# Substitutions in a minibinder directed at PTS sugar transporter subunit IIA

The target is PTS sugar transporter subunit IIA from *Treponema*.

Target sequence: MIGDFSVSSLLEKGDVFSDVRGSTAAEIYDFVCSSAKLPEGLDAQVLKNELVQRELVLSTAVGNGIAIPHPRRPLLKNTDDARIIVCFPKVPVEMESPDGLSVYAMFILLSDSTQSHIHTLSALAKLFRDVSFRKILSSKPSKKVLVEEIRSRGF

Starting binder sequence: MTEKERKKVLKKIDKAFEEILEQISSPELREKVRELLEQAKNLADLGVTDAFMIVFDLALQDLYEEGDEEGMEELAKAFKKAIKKYKN

The two are predicted to dock like this:
């Protein structure tokens, strides 16, 4: 399968942050951009601005307490730098979710191309429809547990 | 998702996008959204929210690269209105 673009592979390259302080998506993104391991050549302030500006245009919340924040356009030049950063806010964040639920889990996508972005979105959508996965996600697992759970499901 | 459930979701997507298209005055933007919706339908197991995000992202990226800020605002307004109707 596409090992370099699998959700588990992308998450391996990224970070998982728990109990993140912030009452708005912008505050959460500020923390993530200053704390995450970003690829060389990607400026943290550029990333923060793109995440905020994309969020302002139309919420990235997808329901069930989950959001998939991402920049307005792919910001990475190298395929190997693509990654997912997961964030669990300490207090669920109001993000105009279609089902009215505050967001407790954010899967932030950093992509090198439109094609890889769409592929990853599709894979995440399939994953998030699985009730058993959402139960595990709600426990706010560590990076290691989350990666293994995603990998075991073929993602 | 069962085949029956999939057909119901596809019908909801079609109805929601007809409403989106009605909110878009630019013929070129309407055609772009139609084409992108057909591309998105080739993705298996789409939910309504997934379809909105994928088509929105594709259209937004094109408009952004073209520098069409008025198109981006029109697109967002149309999608926000549709999303309020099609929760979940």
């Amino acid at each position: 399968m596409i090992g370099d673009f699998s959700v588990s592979s992308l998450l391996e390259k990224g970070d998982v942050f728990s109990d993140v302080r912030g009452s708005t998506a912008a505050e959460i993104y500020d923390f993530v951009c200053s704390s995450a391991k970003l690829p060389e050549g990607l400026d943290a302030q550029v990333l923060k601005n793109e995440l905020v500006q994309r969020e302002l245009v139309l919420s990235t919340a997808v329901g069930n307490g989950i959001a998939i924040p991402h920049p307005r356009r792919p910001l990475l030049k190298n395929t190997d730098d693509a990654r997912i950063i997961v964030c669990f806010p300490k207090v669920p964040v109001e993000m105009e979710s279609p089902d009215g639920l505050s967001v407790y889990a954010m899967f932030i996508l950093l992509s090198d191309s439109t094609q890889s972005h769409i592929h990853t979105l599709s894979a995440l959508a399939k994953l998030f429809r699985d009730v058993s996965f959402r139960k595990i996600l709600s426990s706010k697992p560590s990076k290691k547990v989350l990666v293994e759970e995603i990998r075991s499901r073929g993602f | 998702m069962t085949e029956k459930e999939r057909k119901k979701v596809l019908k909801k997507i079609d109805k929601a996008f007809e409403e989106i298209l009605e909110q878009i005055s630019s013929p070129e933007l309407r055609e772009k959204v139609r084409e992108l919706l057909e591309q998105a339908k080739n993705l298996a197991d789409l939910g309504v929210t997934d379809a909105f995000m994928i088509v929105f992202d594709l259209a937004l990226q094109d408009l952004y690269e073209e520098g069409d800020e008025e198109g981006m605002e029109e697109l967002a307004k149309a999608f926000k209105k549709a999303i309020k109707k099609y929760k979940n």

All structures, and all judgements of stronger, weaker or unchanged binding, are computed rather than measured.

## 1. A44Y/T49L/I83F

In the starting binder, Ala44 grazes target Lys126, Thr49 rests on target Val62, and Ile83 on target Leu58. The triple substitution is predicted to be neutral, so the starting design remains the current lead. Tyr44 reaches target Ile118, His119 and Ser122, Leu49 withdraws from Val62, and Phe83 moves to target Pro98. Gains and losses may cancel.

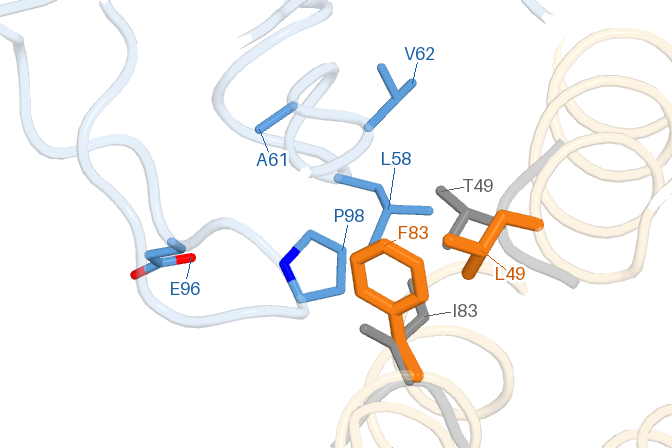
I83F and T49L near target Leu58, Val62 and Pro98, with old side chains gray, new ones orange and target residues blue. Here and below, any dashes link polar atoms that lie close in one sampled model; the description keeps to bonds found in a majority of the models.

## 2. L43Y

Leu43, in binder helix 2, makes only marginal contact with target Ile118. Tyrosine is predicted to improve binding, and this mutant becomes the current lead. Tyr43 lies against Ile118, and binder Leu46 settles onto target Ser122, Ala125 and Lys126. Target Arg129 loses its hydrogen bond to the binder's Asp45 backbone and its salt bridge to binder Asp50. Closer packing along the target helix may outweigh these polar losses.

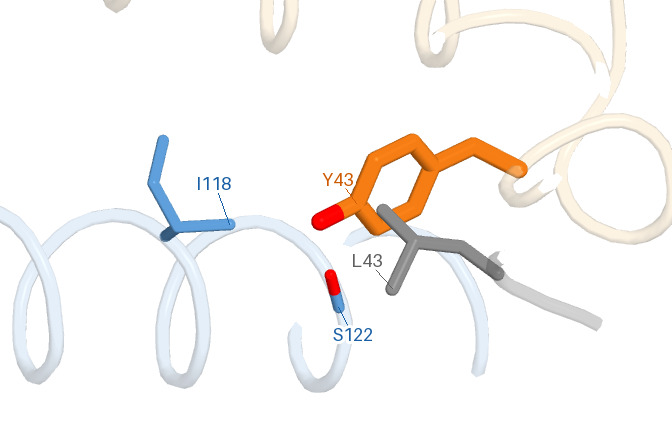
L43Y beside target Ile118 and Ser122, with the old binder superimposed on the new pose.

## 3. Y43S/A76R/K87A

Binder Tyr43, Ala76 and Lys87 contact target Ile118, Val57 and Pro98, respectively. Their joint replacement is predicted to be tolerated but is not carried forward. Each new residue keeps its partner. Binder Leu46 loses its packing while Asp50 regains the salt bridge to target Arg129, which may compensate. In this combination, position 43 apparently needs no ring.

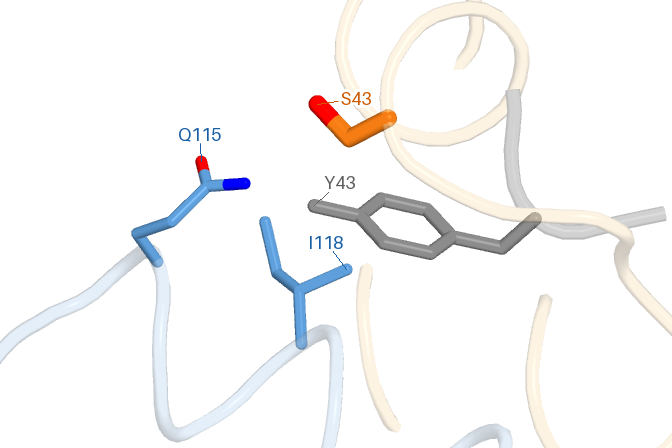
Y43S near target Gln115 and Ile118, with the old binder overlaid on the new pose.

## 4. I83L

Ile83, in binder helix 4, rests against target Leu58. Its isomer leucine is predicted to be neutral, leaving the current lead unchanged. Leu83 only brushes target Leu58 and Pro98, suggesting that close packing here contributes little.

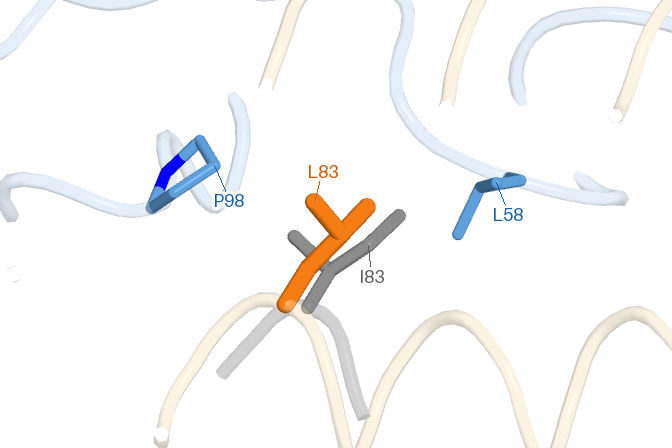
I83L with target Leu58 and Pro98.

## 5. T49F/M53E/F56G

In binder helix 3, Thr49 contacts target Val62 and Pro98; Met53 sits among target Thr60, Val62, His70 and Leu121; and Phe56 covers target Arg54, Val57 and Leu58. The mutant is predicted to bind more weakly and is set aside. Phe49 keeps both partners, but Glu53 retains only Val62 and Gly56 has no stable contact. A charge in a largely nonpolar pocket and the loss of a ring are both plausible causes, though neither is isolated.

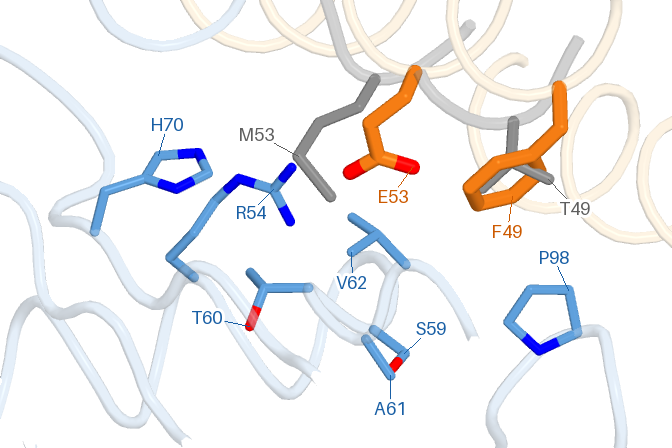
M53E and T49F near target Thr60, Val62, His70 and Pro98.

## 6. Q61N

Binder Gln61 lies against target Arg73, Pro74 and Thr114, hydrogen-bonding to the threonine. Shortening it to asparagine is predicted to be tolerated, without displacing the current lead. Asn61 scarcely reaches these residues and loses the hydrogen bond, which therefore seems dispensable.

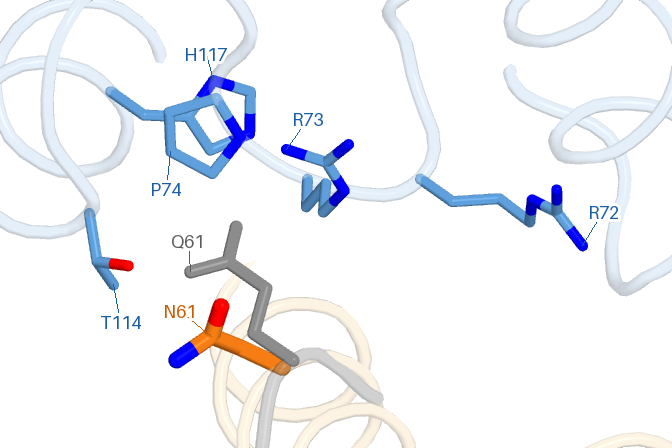
Q61N beside target Arg73, Pro74 and Thr114.

## 7. L46F

Binder Leu46 fits against target Ser122, Ala125 and Lys126. Phenylalanine is predicted to be deleterious, so leucine stays. Phe46 makes only glancing contact with Ser122, and binder Thr49, Ile54 and Leu60 lose contact with target Val62, Ser122 and Arg72, respectively. The bulky, rigid ring probably fits poorly and disturbs the wider interface.

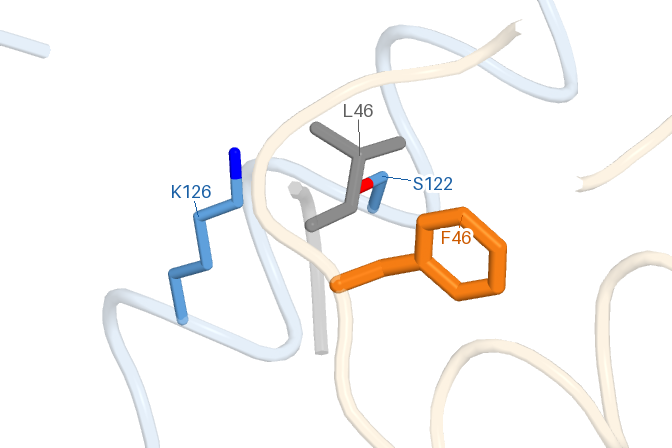
L46F near target Ser122 and Lys126, with the old binder superimposed on the new pose.

## 8. I83A

This substitution trims binder Ile83, which contacts target Leu58, to a methyl side chain. The predicted effect is neutral, and the current lead stands. Ala83 hardly reaches Leu58, further evidence that bulk here is unnecessary.

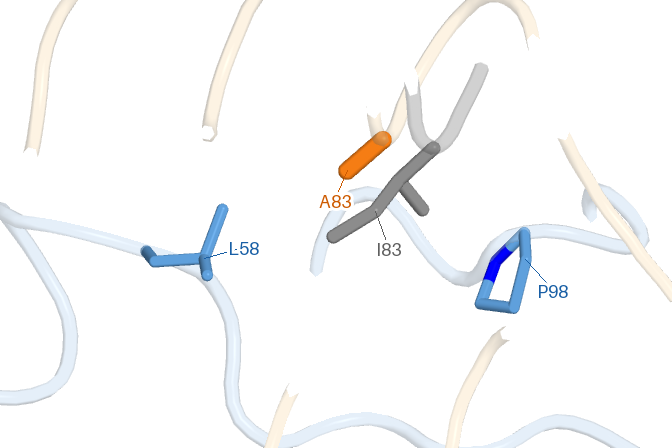
I83A with target Leu58 and Pro98.

## 9. Q61L

Leucine removes the amide of binder Gln61, the residue that contacts target Arg73 and Pro74 and hydrogen-bonds to Thr114. The substitution is predicted to be tolerated but is not retained. Leu61 keeps only nonpolar contact with Thr114. As with asparagine, losing the hydrogen bond appears to cost little, perhaps because water can satisfy the threonine instead.

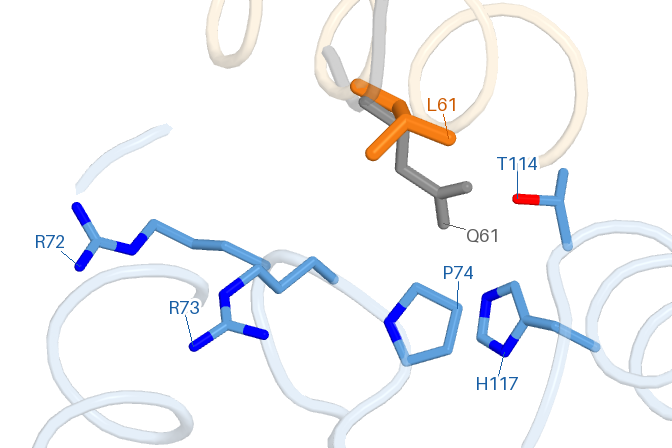
Q61L beside target Arg73, Pro74 and Thr114.

## 10. M1Y/T49V/I83W

Binder Met1 grazes target Arg129, Thr49 contacts target Val62 and Pro98, and Ile83 meets target Leu58. The combination is predicted to be severely damaging and is discarded. Tyr1 lies against Arg129, Val49 keeps only Val62, and Trp83 moves to Pro98. Binder Asp45 and Asp50 re-engage Arg129 while Leu46 loses its packing. This rearrangement may contribute, but the contacts do not explain the size of the decline.

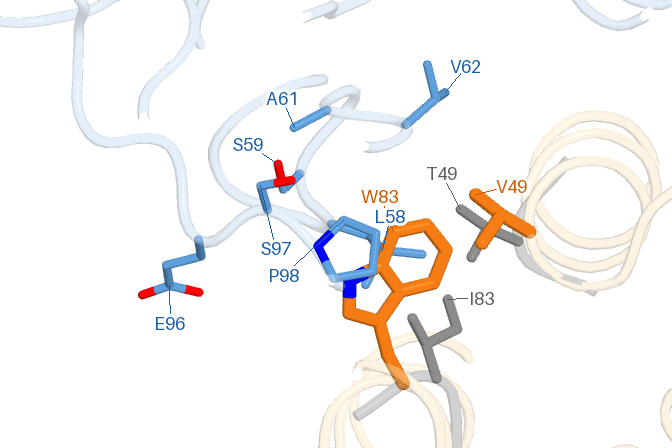
I83W and T49V near target Leu58, Val62 and Pro98.

## 11. M1F

Here binder Met1, at the fringe of target Arg129, changes alone. Phenylalanine is predicted to impair binding and is not kept. The ring rests on Arg129, binder Asp45 and Asp50 recover their bonds to that arginine, and Leu46 again loses its packing. An aromatic first residue may favor a poorer seating of helix 2, although mutant 3 loses the same Leu46 contacts without penalty.

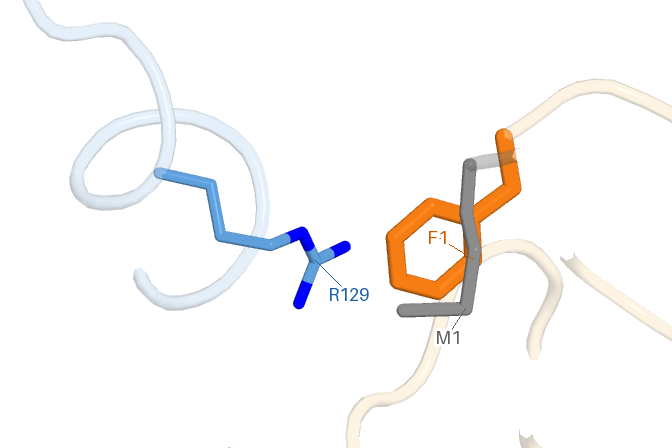
M1F beside target Arg129.

## 12. F56S/L60K/I83V

Binder Phe56 covers target Arg54, Val57 and Leu58, while binder Leu60 and Ile83 meet target Arg72 and Leu58, respectively. This mutant is predicted to bind far more weakly, and the current lead stands. Ser56 only skims Arg54 and Leu58, Val83 makes no lasting contact, and Lys60 touches Val57 but brings its positive charge close to Arg54. Because position 83 tolerates even alanine, lost aromatic packing and charge repulsion are the likelier causes.

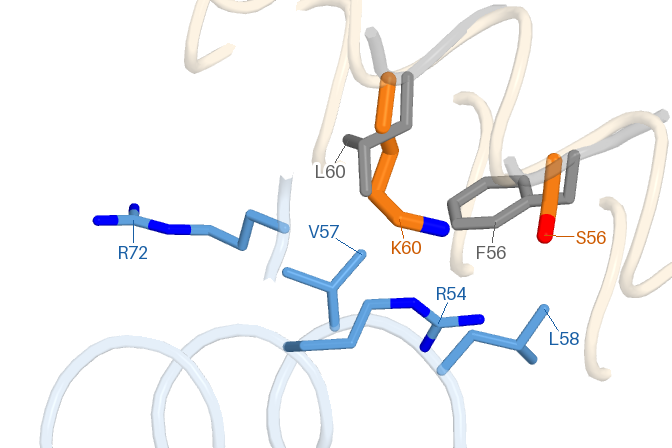
F56S and L60K near target Arg54, Val57, Leu58 and Arg72.

## 13. Y43F/D45N/F79Y

Binder Tyr43 lies against target Ile118, while binder Asp45 and Phe79 lightly touch target Arg129 and Leu58, respectively. Together the substitutions are predicted to be deleterious, and none is kept. Phe43 contacts target Ile118 and His119, Asn45 grazes target Lys126 and Arg129, and Tyr79 closes on Leu58. Binder Leu46 loses its packing, a possible cause that cannot be assigned to one substitution.

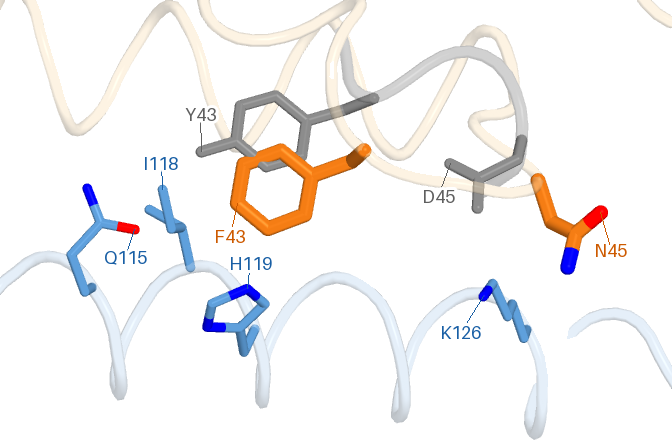
Y43F and D45N near target Ile118, His119 and Lys126, with the old binder overlaid on the new pose.

## 14. Y64F

Tyr64, in binder helix 3, leans on target Arg73. Removing its hydroxyl is predicted to be neutral, and the current lead is unchanged. Phe64 contacts target Arg72 and Arg73, so the hydroxyl seems to add little.

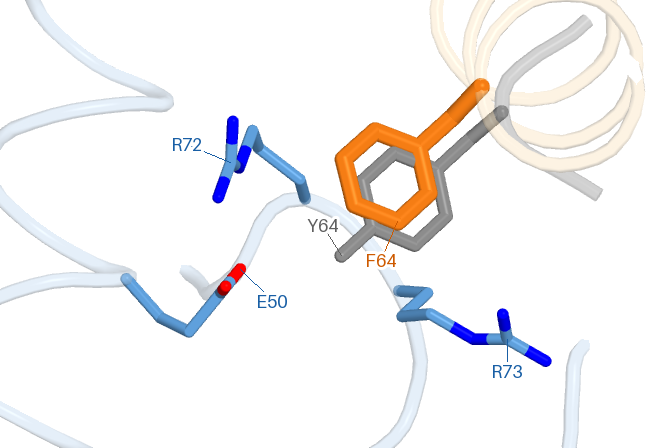
Y64F with target Glu50, Arg72 and Arg73.

## 15. Y64N

A small amide now replaces the binder's Tyr64 ring beside target Arg73. This too is predicted to be tolerated, though not adopted. Asn64 makes only faint contact with Arg73, implying that the ring itself is dispensable.

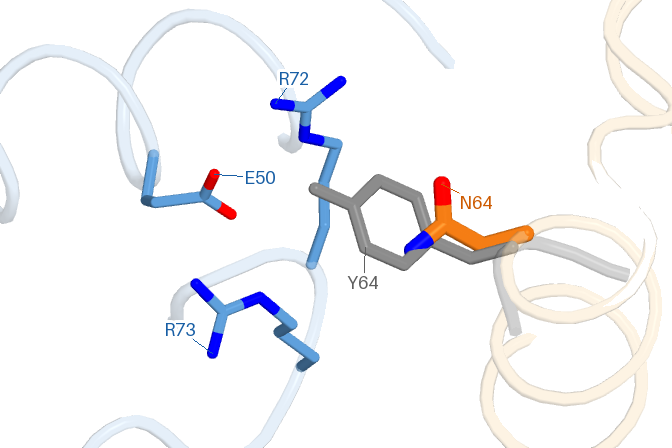
Y64N with target Glu50, Arg72 and Arg73.

## 16. L58Y/Q61T/A76W

Binder Leu58 contacts target Ile118, Gln61 meets target Arg73, Pro74 and Thr114, and Ala76 faces target Val57. The substitutions are predicted to impair binding greatly and are dropped. The mutant cannot be placed reliably on the target, so its contacts offer no explanation. Since position 61 accepts other residues, crowding by Tyr58 or Trp76 is a reasonable but untested inference.

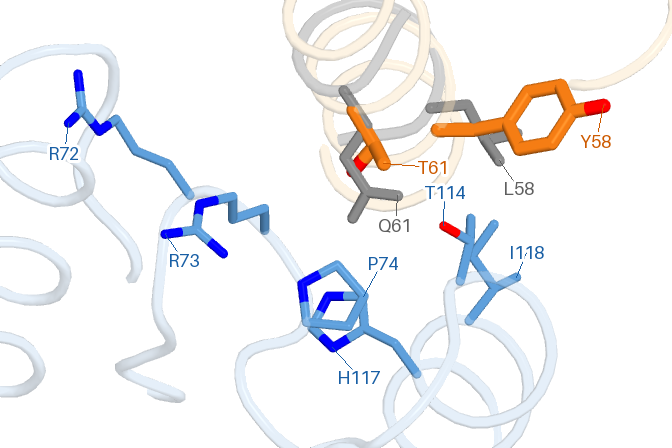
Q61T and L58Y with target Arg73, Pro74, Thr114 and Ile118.

## 17. S26D/D50S/M53F

Binder Ser26 lies in a loop without stable target contact, Asp50 meets target Val62 and Ala125, and Met53 sits among target Thr60, Val62, His70 and Leu121. The mutant is predicted to bind more tightly and becomes the current lead. Phe53 keeps the methionine's partners and also reaches target Ile68, Ser50 only brushes Ala125, and Asp26 still has no stable partner. The binder's Leu46 backbone gains a hydrogen bond to target Arg129. Fuller occupation of the pocket by the ring is a likely explanation, but no mutant isolates it.

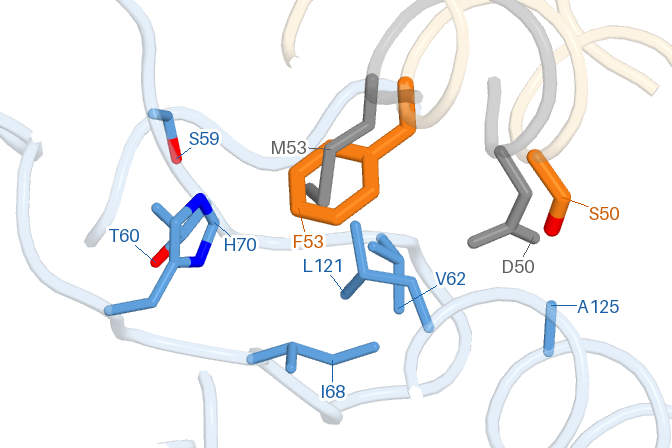
M53F and D50S among target Thr60, Val62, Ile68, His70, Leu121 and Ala125.

## The resulting design and the target's preferences

The best design is mutant 17, which carries S26D/L43Y/D50S/M53F relative to the start. It is predicted to bind far more tightly than the starting binder, through a confidently modelled interface.

Final sequence: MTEKERKKVLKKIDKAFEEILEQISDPELREKVRELLEQAKNYADLGVTSAFFIVFDLALQDLYEEGDEEGMEELAKAFKKAIKKYKN

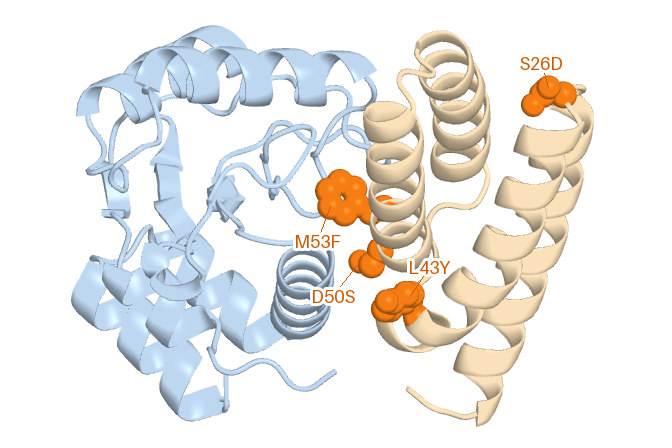
The final complex, with the target pale blue, the binder pale orange and side chains that differ from the start as orange spheres.

The predictions favor a hydrophobic core on binder helix 3: Phe53 in the pocket bounded by target Val62, Ile68, His70 and Leu121, Phe56 over target Arg54, Val57 and Leu58, and aliphatic Ile54 and Leu58 against target Ile118. Binder Asp57, never varied, forms a salt bridge with target Arg54 and hydrogen bonds with target His70 and His117. On helix 2, they favor Leu46 against the target helix, with tyrosine preferred to leucine at position 43. Binder positions 61, 64 and 83 are more permissive, accepting smaller side chains.

The predictions disfavor phenylalanine at binder positions 1 and 46. Combined substitutions also argue, less directly, against an acidic residue at 53, a small one at 56, a positive charge at 60 beside target Arg54, and large aromatic rings at 58 and 76.